The target is the DNA repair protein RecO from Aerococcaceae.

Target sequence: MNERFEGIVLFQRKHREHDALVKIFTEDYGTKMFFVRGLQKPNHRLTSQLIPLTVNHYIGNINEEGLSFLKEANTIEIHRKIQTDYMKQAYSSYVTQLVDAAINDNTPDQALYEMLKKALELMNSDVSYEAITISMEIKLLRYFGFDIHFDRCRICGTTVQPFDFSIKLQGVLCQKHFHEDPFRMHIAPKAMFIASRLDLASLHQINSIQVSQETIQELRRLMDEIYKEFVGINLKSKSYLNILDTLSASMQDIIRKRHKSD

Starting minibinder sequence: GLPQAQLDVISLLDQAMKHVLRVVAIAALFGPNPPPDKAQEMKDLTNSAIAVLDIIINDYEPYKDEDPTIGKAIEKSKKSKRELQDLAAQ

Modelled complex:
Amino acid sequence: MNERFEGIVLFQRKHREHDALVKIFTEDYGTKMFFVRGLQKPNHRLTSQLIPLTVNHYIGNINEEGLSFLKEANTIEIHRKIQTDYMKQAYSSYVTQLVDAAINDNTPDQALYEMLKKALELMNSDVSYEAITISMEIKLLRYFGFDIHFDRCRICGTTVQPFDFSIKLQGVLCQKHFHEDPFRMHIAPKAMFIASRLDLASLHQINSIQVSQETIQELRRLMDEIYKEFVGINLKSKSYLNILDTLSASMQDIIRKRHKSD
Amino acid sequence: GLPQAQLDVISLLDQAMKHVLRVVAIAALFGPNPPPDKAQEMKDLTNSAIAVLDIIINDYEPYKDEDPTIGKAIEKSKKSKRELQDLAAQ
């Protein structure tokens, strides 16, 4: 009846005049929707533990289907750096929305929970939020039904570099098999190597993988095409991130041009 | 002249990005159904970003041949404007 559980707040949604629905990814019960009476009023007693992207301990009533309810909550981690940095917040929100999209509601998945928790911990540090996001995109492909091995050729299984990626064949091609898809992506070999490393590494190992901005841009081109062609989801959060990248790149191009003219 | 045009476009791109960053921050907190006042703030910020991009698109065309990076910024601004309009229509 009253369960004790840990969870990560995904988002809030207004419900009626004063109430809210709060979606929480719980360690033990999967993603659950909680009805919280009066949350839209000032000074609600649970407000601090219902802020998106925070990790908290809860006591409440878990229903197998439909709405659940909260009685008490205590803070575990607020993720202060995420909460005070708009870029970290934007990338963290995209990753949580991607995880939410990757699983059915009410479906326990403790391994995925721990993966998201670790991703947010890294976001709340000085680790590159871009690298964390690409790593999560790679790891979540299997949750969308795509078993892609970035560490070996789709055709022959070799682990010998260089690699490229084929949308048509849904996998990596080694140089011997580049001819199998004349429309392969032409991803830079260094980026394909890093993708293989990110595929094999746990998030606990991501600090040991150094990635240049040039390689990040190639990895983003790879993952954006994979998600567009295979998964087909159109998250608004990702669309906004892509616009920011486009405008930033345009600005940097002009800045570099001015320096050359000096 | 061209040096001022380059500085103008840099400043306008930065302004558009700041509006988009605020939209993203609000969306991150409230998910797909923000409260009405926040939904209106997102719409206003999106329209502000579009207005800034329109300045780049309409007022800096004469410089596109003098500086190919300004020409590219104009084309990317057109693309980003269309994407923002599509997002606002949802």

All structures and effects on binding described here were computed, not measured.

## Trial 1: L87M

Swapped into the starting design, L87M made no clear difference to predicted binding. On binder helix 3, L87 lay against target K236, S239 and Y240. Methionine, also hydrophobic, kept the last two, suggesting that the K236 contact mattered little. The start remained the incumbent, meaning the best design so far.

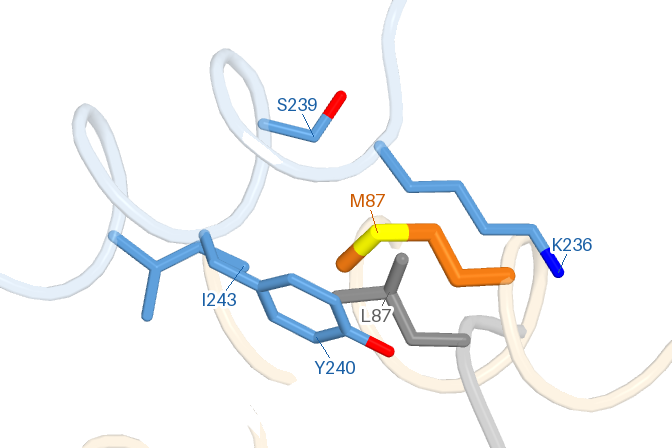
L87M beside target K236, S239, Y240 and I243, with the old side chain gray, the new one orange and target residues blue. Only one of the repeated predictions is pictured each time, with dashes for its possible hydrogen bonds; the discussion ignores those that don't recur across predictions.

## Trial 2: K72R

K72R had no appreciable predicted consequence for complex formation and was not kept. Lysine and arginine at this helix 3 position both formed a salt bridge with target D253, so either positive group apparently served.

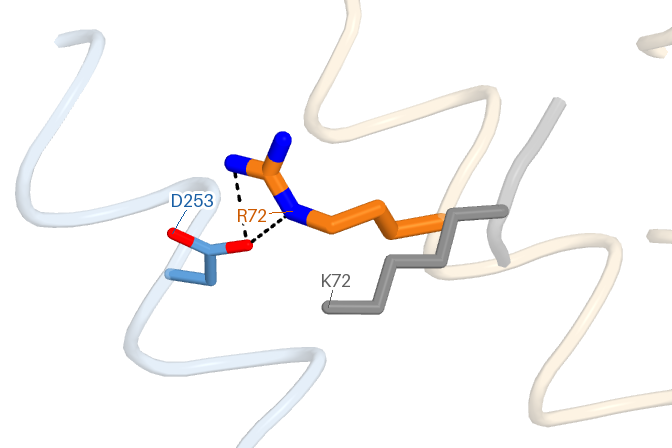
K72R beside target D253.

## Trial 3: A25V

Carrying A25V, the binder was predicted to interact more strongly with the target and became the incumbent. On helix 1, A25 had touched target Y86, whereas valine rested against target Q89. Binder M17, L21 and V24 gained contacts with target M251, A90 and L241, respectively, while binder P32 lost target F11 and binder L87 lost target K236. The larger, branched side chain may have settled helix 1 into better hydrophobic packing.

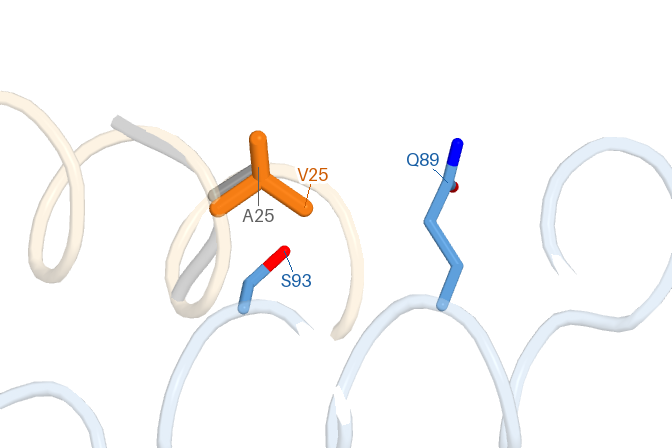
A25V near target Q89 and S93, with the old binder laid onto the new pose.

## Trial 4: Q6A and L21I

Introduced together, Q6A and L21I boosted predicted binding, and both helix 1 edits were carried forward. Alanine at position 6 still touched target R258 but gave up glutamine's hydrogen bond to it and the contact with target I254. At position 21, isoleucine kept target Y86 and exchanged target A90 for L244. Its different branching may have suited this hydrophobic patch, but neither edit was tested alone, so the credit belonged to the pair.

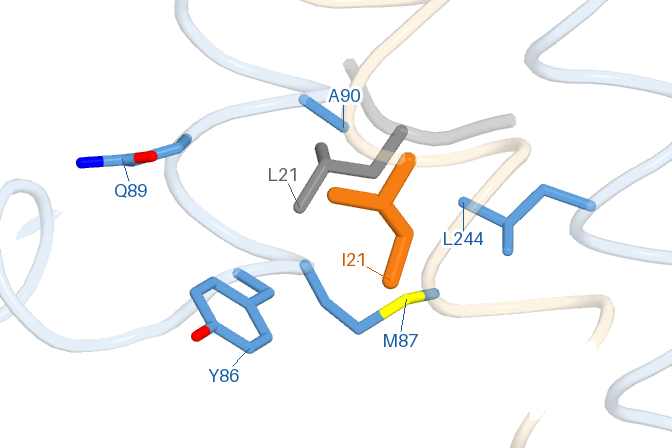
L21I among target Y86, M87, Q89, A90 and L244.

## Trial 5: A73I

The computed effect of A73I on complex formation was negligible, and the incumbent stood. On helix 3, alanine only grazed target S250 and I254. Isoleucine packed against both, and binder A6 also reached I254. The contacts did not explain why this extra packing brought no benefit.

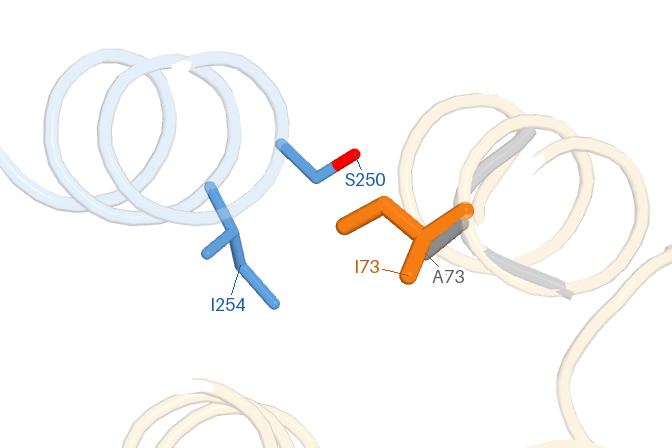
A73I beside target S250 and I254.

## Trial 6: V20Y and T69Y

With V20Y and T69Y, the modelled interaction was far weaker than the incumbent's, and both edits were dropped. V20 on helix 1 had nestled against target Y240 and L244, but tyrosine hardly reached Y240. T69 on helix 3 had contacted target D253, I254 and K257, of which tyrosine kept only I254.

The whole binder shifted. Its P3 and L7 lost target R258, and its V9 lost target I254. Further along, binder R22 hydrogen-bonded to target Q89, binder V25 met target A90, and the backbone of binder A28 hydrogen-bonded to target R13. One or both aromatic rings were probably too bulky for the original fit.

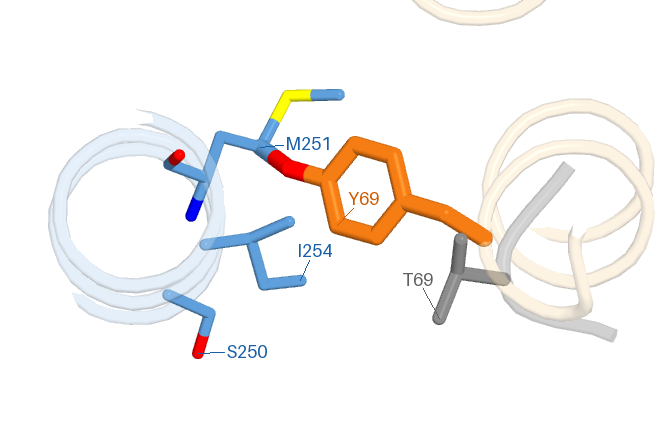
T69Y near target S250, M251 and I254, with the old binder laid onto the new pose.

## Trial 7: E83D

Placed in the incumbent, E83D left predicted binding about the same and was set aside. The shorter acid on helix 3 still touched target I243. Elsewhere, binder D67 gained a salt bridge with target K257 and binder T46 lost target Y240, with no evident net effect.

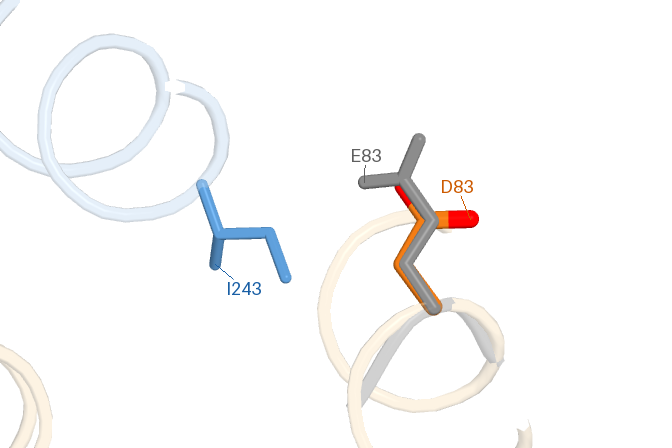
E83D beside target I243.

## Trial 8: I21A

For I21A, the predicted consequence was a gain in binding, making this variant the incumbent. Alanine on helix 1 retained both of isoleucine's partners, target Y86 and L244. Binder D14 now packed against Y86 and hydrogen-bonded to it, and binder L13 gained target L247. Meanwhile, binder T46 lost its packing and hydrogen bond with target Y240, and binder Q90 drew away from target K236. A small, helix-favoring residue may have let helix 1 sit more snugly, to the benefit of its neighbors.

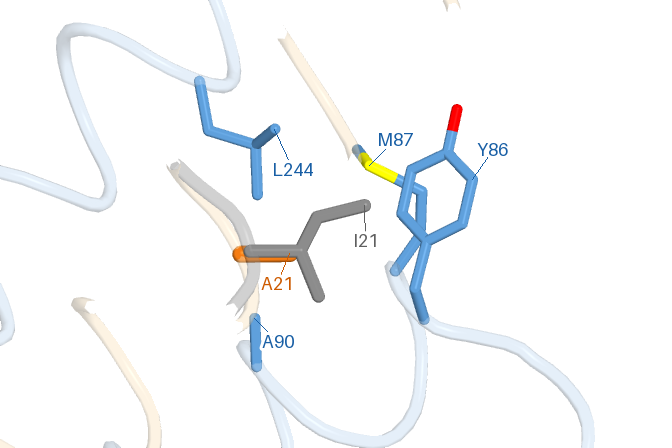
I21A among target Y86, M87, A90 and L244.

## Trial 9: A27D and A88L

Carrying A27D and A88L, the binder roughly matched the incumbent in predicted strength, so neither was retained. On helix 1, aspartate kept alanine's contacts with target K236 and S237 and added a hydrogen bond to the S237 backbone. On helix 3, A88 had skimmed target Y240, while leucine found no lasting partner. Binder V24 lost S237 and binder S80 lost target L247, possibly offsetting the new bond.

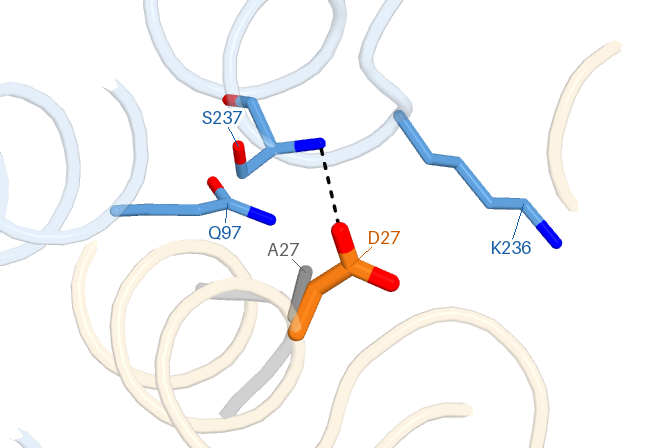
A27D near target Q97, K236 and S237.

## Trial 10: L29R

Swapped into the incumbent, L29R did not noticeably alter predicted binding and was not adopted. On helix 1, leucine lay against target F11 and P52, with a backbone hydrogen bond to target R13. Arginine preserved all three and added a hydrogen bond to target Q89. Its aliphatic stem plausibly stood in for leucine, while the cost of desolvating its charge may have cancelled the extra bond.

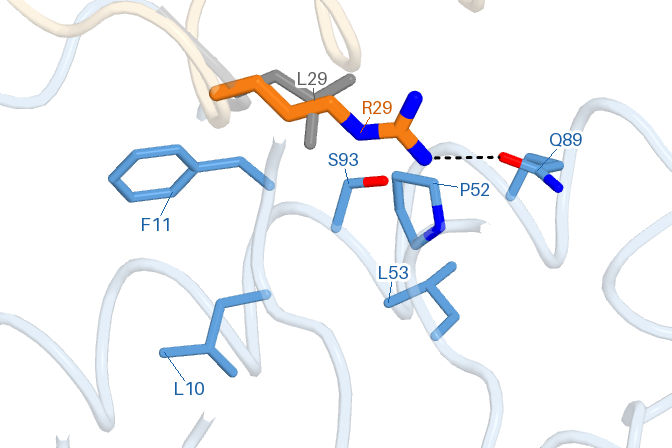
L29R among target L10, F11, P52, L53, Q89 and S93.

## Trial 11: A27S

A27S made no real difference to computed complex formation, and alanine stayed. Like aspartate, serine hydrogen-bonded to the backbone of target S237, but it no longer touched target K236. Binder Q90 picked up K236, and binder V20 lost target Y240. A hydrogen bond here may merely have replaced one with water.

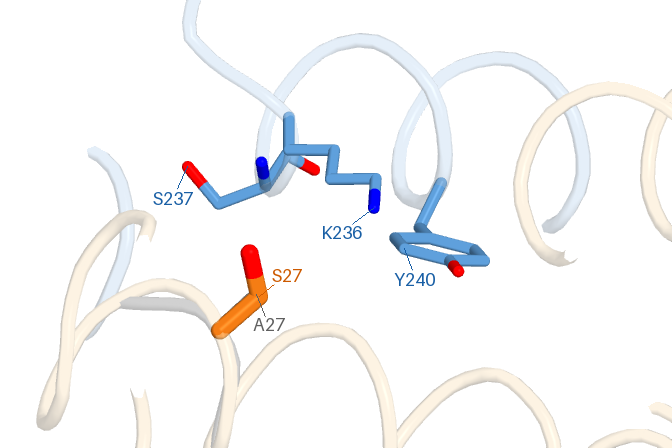
A27S beside target K236, S237 and Y240.

## Trial 12: T69Q and Q90E

With T69Q and Q90E, the predicted interaction was on a par with that of the incumbent, which stayed. Glutamine at position 69 kept target I254 and K257 but lost D253. At the binder's C-terminus, glutamine and glutamate alike only brushed target K236, so the new charge formed no salt bridge. Binder L13 and L53 lost target L247 and binder D67 lost K257, without apparent cost.

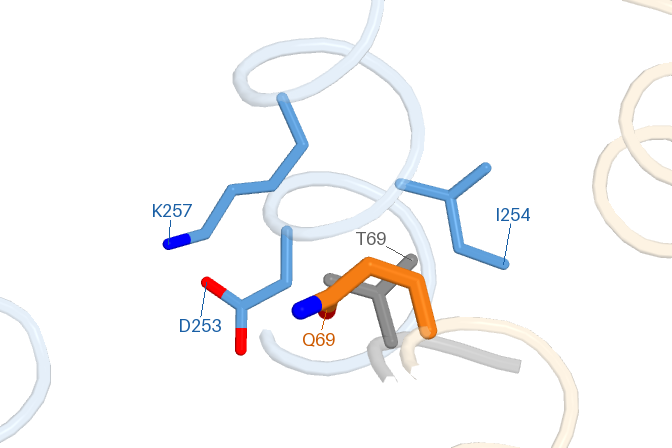
T69Q beside target D253, I254 and K257.

## Trial 13: V20L

Introducing V20L left modelled binding essentially unchanged, and valine was retained. Leucine held target L244 but lost Y240, while binder A21 lost L244 and binder S80 lost target L247. The site seemed to tolerate a slightly larger aliphatic residue without profiting from it.

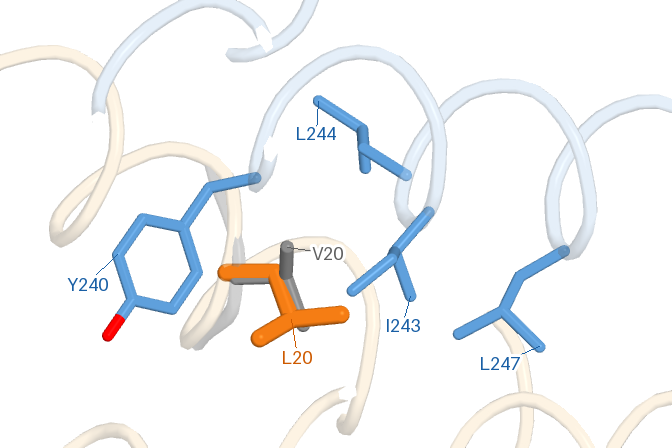
V20L among target Y240, I243, L244 and L247.

## Trial 14: D67W

The predicted effect of D67W on complex formation was neutral, so it was not kept. In a binder loop, aspartate had touched target K257, whereas tryptophan made no persistent contact. Binder L7 lost target R258, and binder L13 and L53 lost target L247. The loop position probably contributed little.

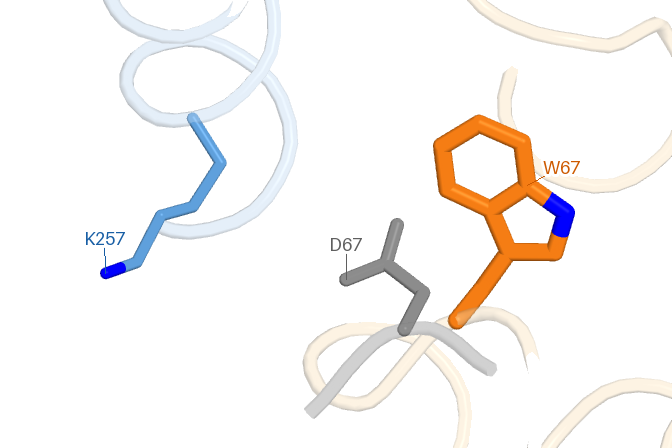
D67W near target K257.

## Trial 15: S80A

Carrying S80A, the binder was expected to bind about as well as the incumbent, which remained in place. Both small residues on helix 3 rested against target L247, suggesting that the serine hydroxyl was dispensable.

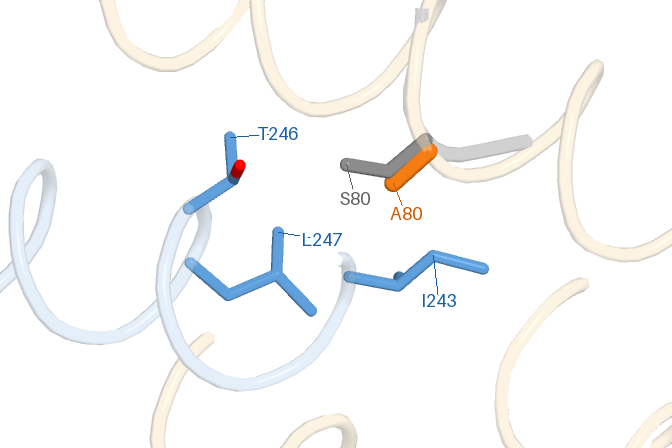
S80A beside target I243, T246 and L247.

## Trial 16: L7Q and L29W

Swapped in together, L7Q and L29W scarcely altered predicted binding, and neither was kept. Early in helix 1, glutamine lost leucine's contact with target R258. At position 29, tryptophan still covered target F11 and P52, but the backbone hydrogen bond to target R13 disappeared. Neither lost contact appeared essential, although the edits could have masked each other's effects.

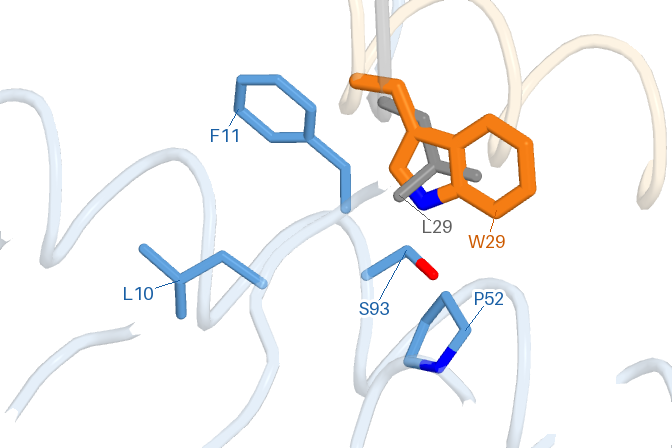
L29W among target L10, F11, P52 and S93.

## The final design

The best design was that of trial 8, which differed from the start by Q6A, L21A and A25V. It was predicted to bind far better than the start, and its interface was modelled with confidence.

Final sequence: GLPQAALDVISLLDQAMKHVARVVVIAALFGPNPPPDKAQEMKDLTNSAIAVLDIIINDYEPYKDEDPTIGKAIEKSKKSKRELQDLAAQ

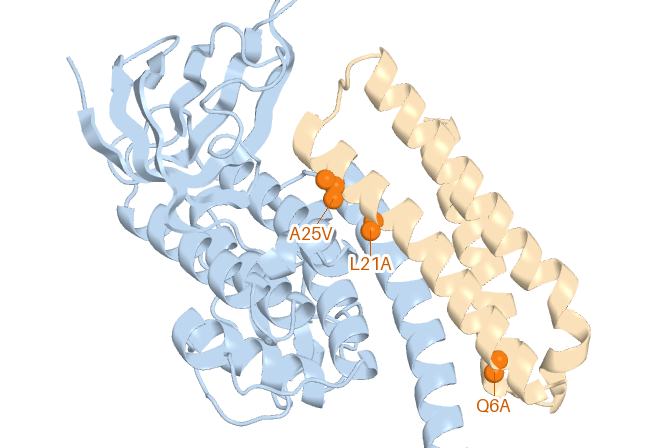
The final complex, with the target pale blue, the binder pale orange and the side chains that differ from the start as orange spheres.

## What this target wants

The predictions favored a long, largely hydrophobic face on binder helix 1. Its V9, I10, L13, M17, V20 and V24 covered the target's helical stripe of Y240, L241, L244, L247, M251, I254 and I255, supported by binder L84 and L87 on helix 3. Binder D14, M17, K18 and A21 surrounded target Y86, with D14 supplying a hydrogen bond.

The clearest preferences concerned size: alanine over isoleucine at binder position 21, and valine over alanine at 25, beside target Q89. Alanine at 6 was favored only as part of a pair. Position 29 accepted leucine, arginine or tryptophan, all offering nonpolar surface to target F11 and P52.

Extra hydrogen bonds at binder positions 27 and 29, or extra bulk at 67 and 73, brought no predicted gain. The combination to avoid was tyrosine at both 20 and 69, which displaced the binder and greatly weakened predicted binding.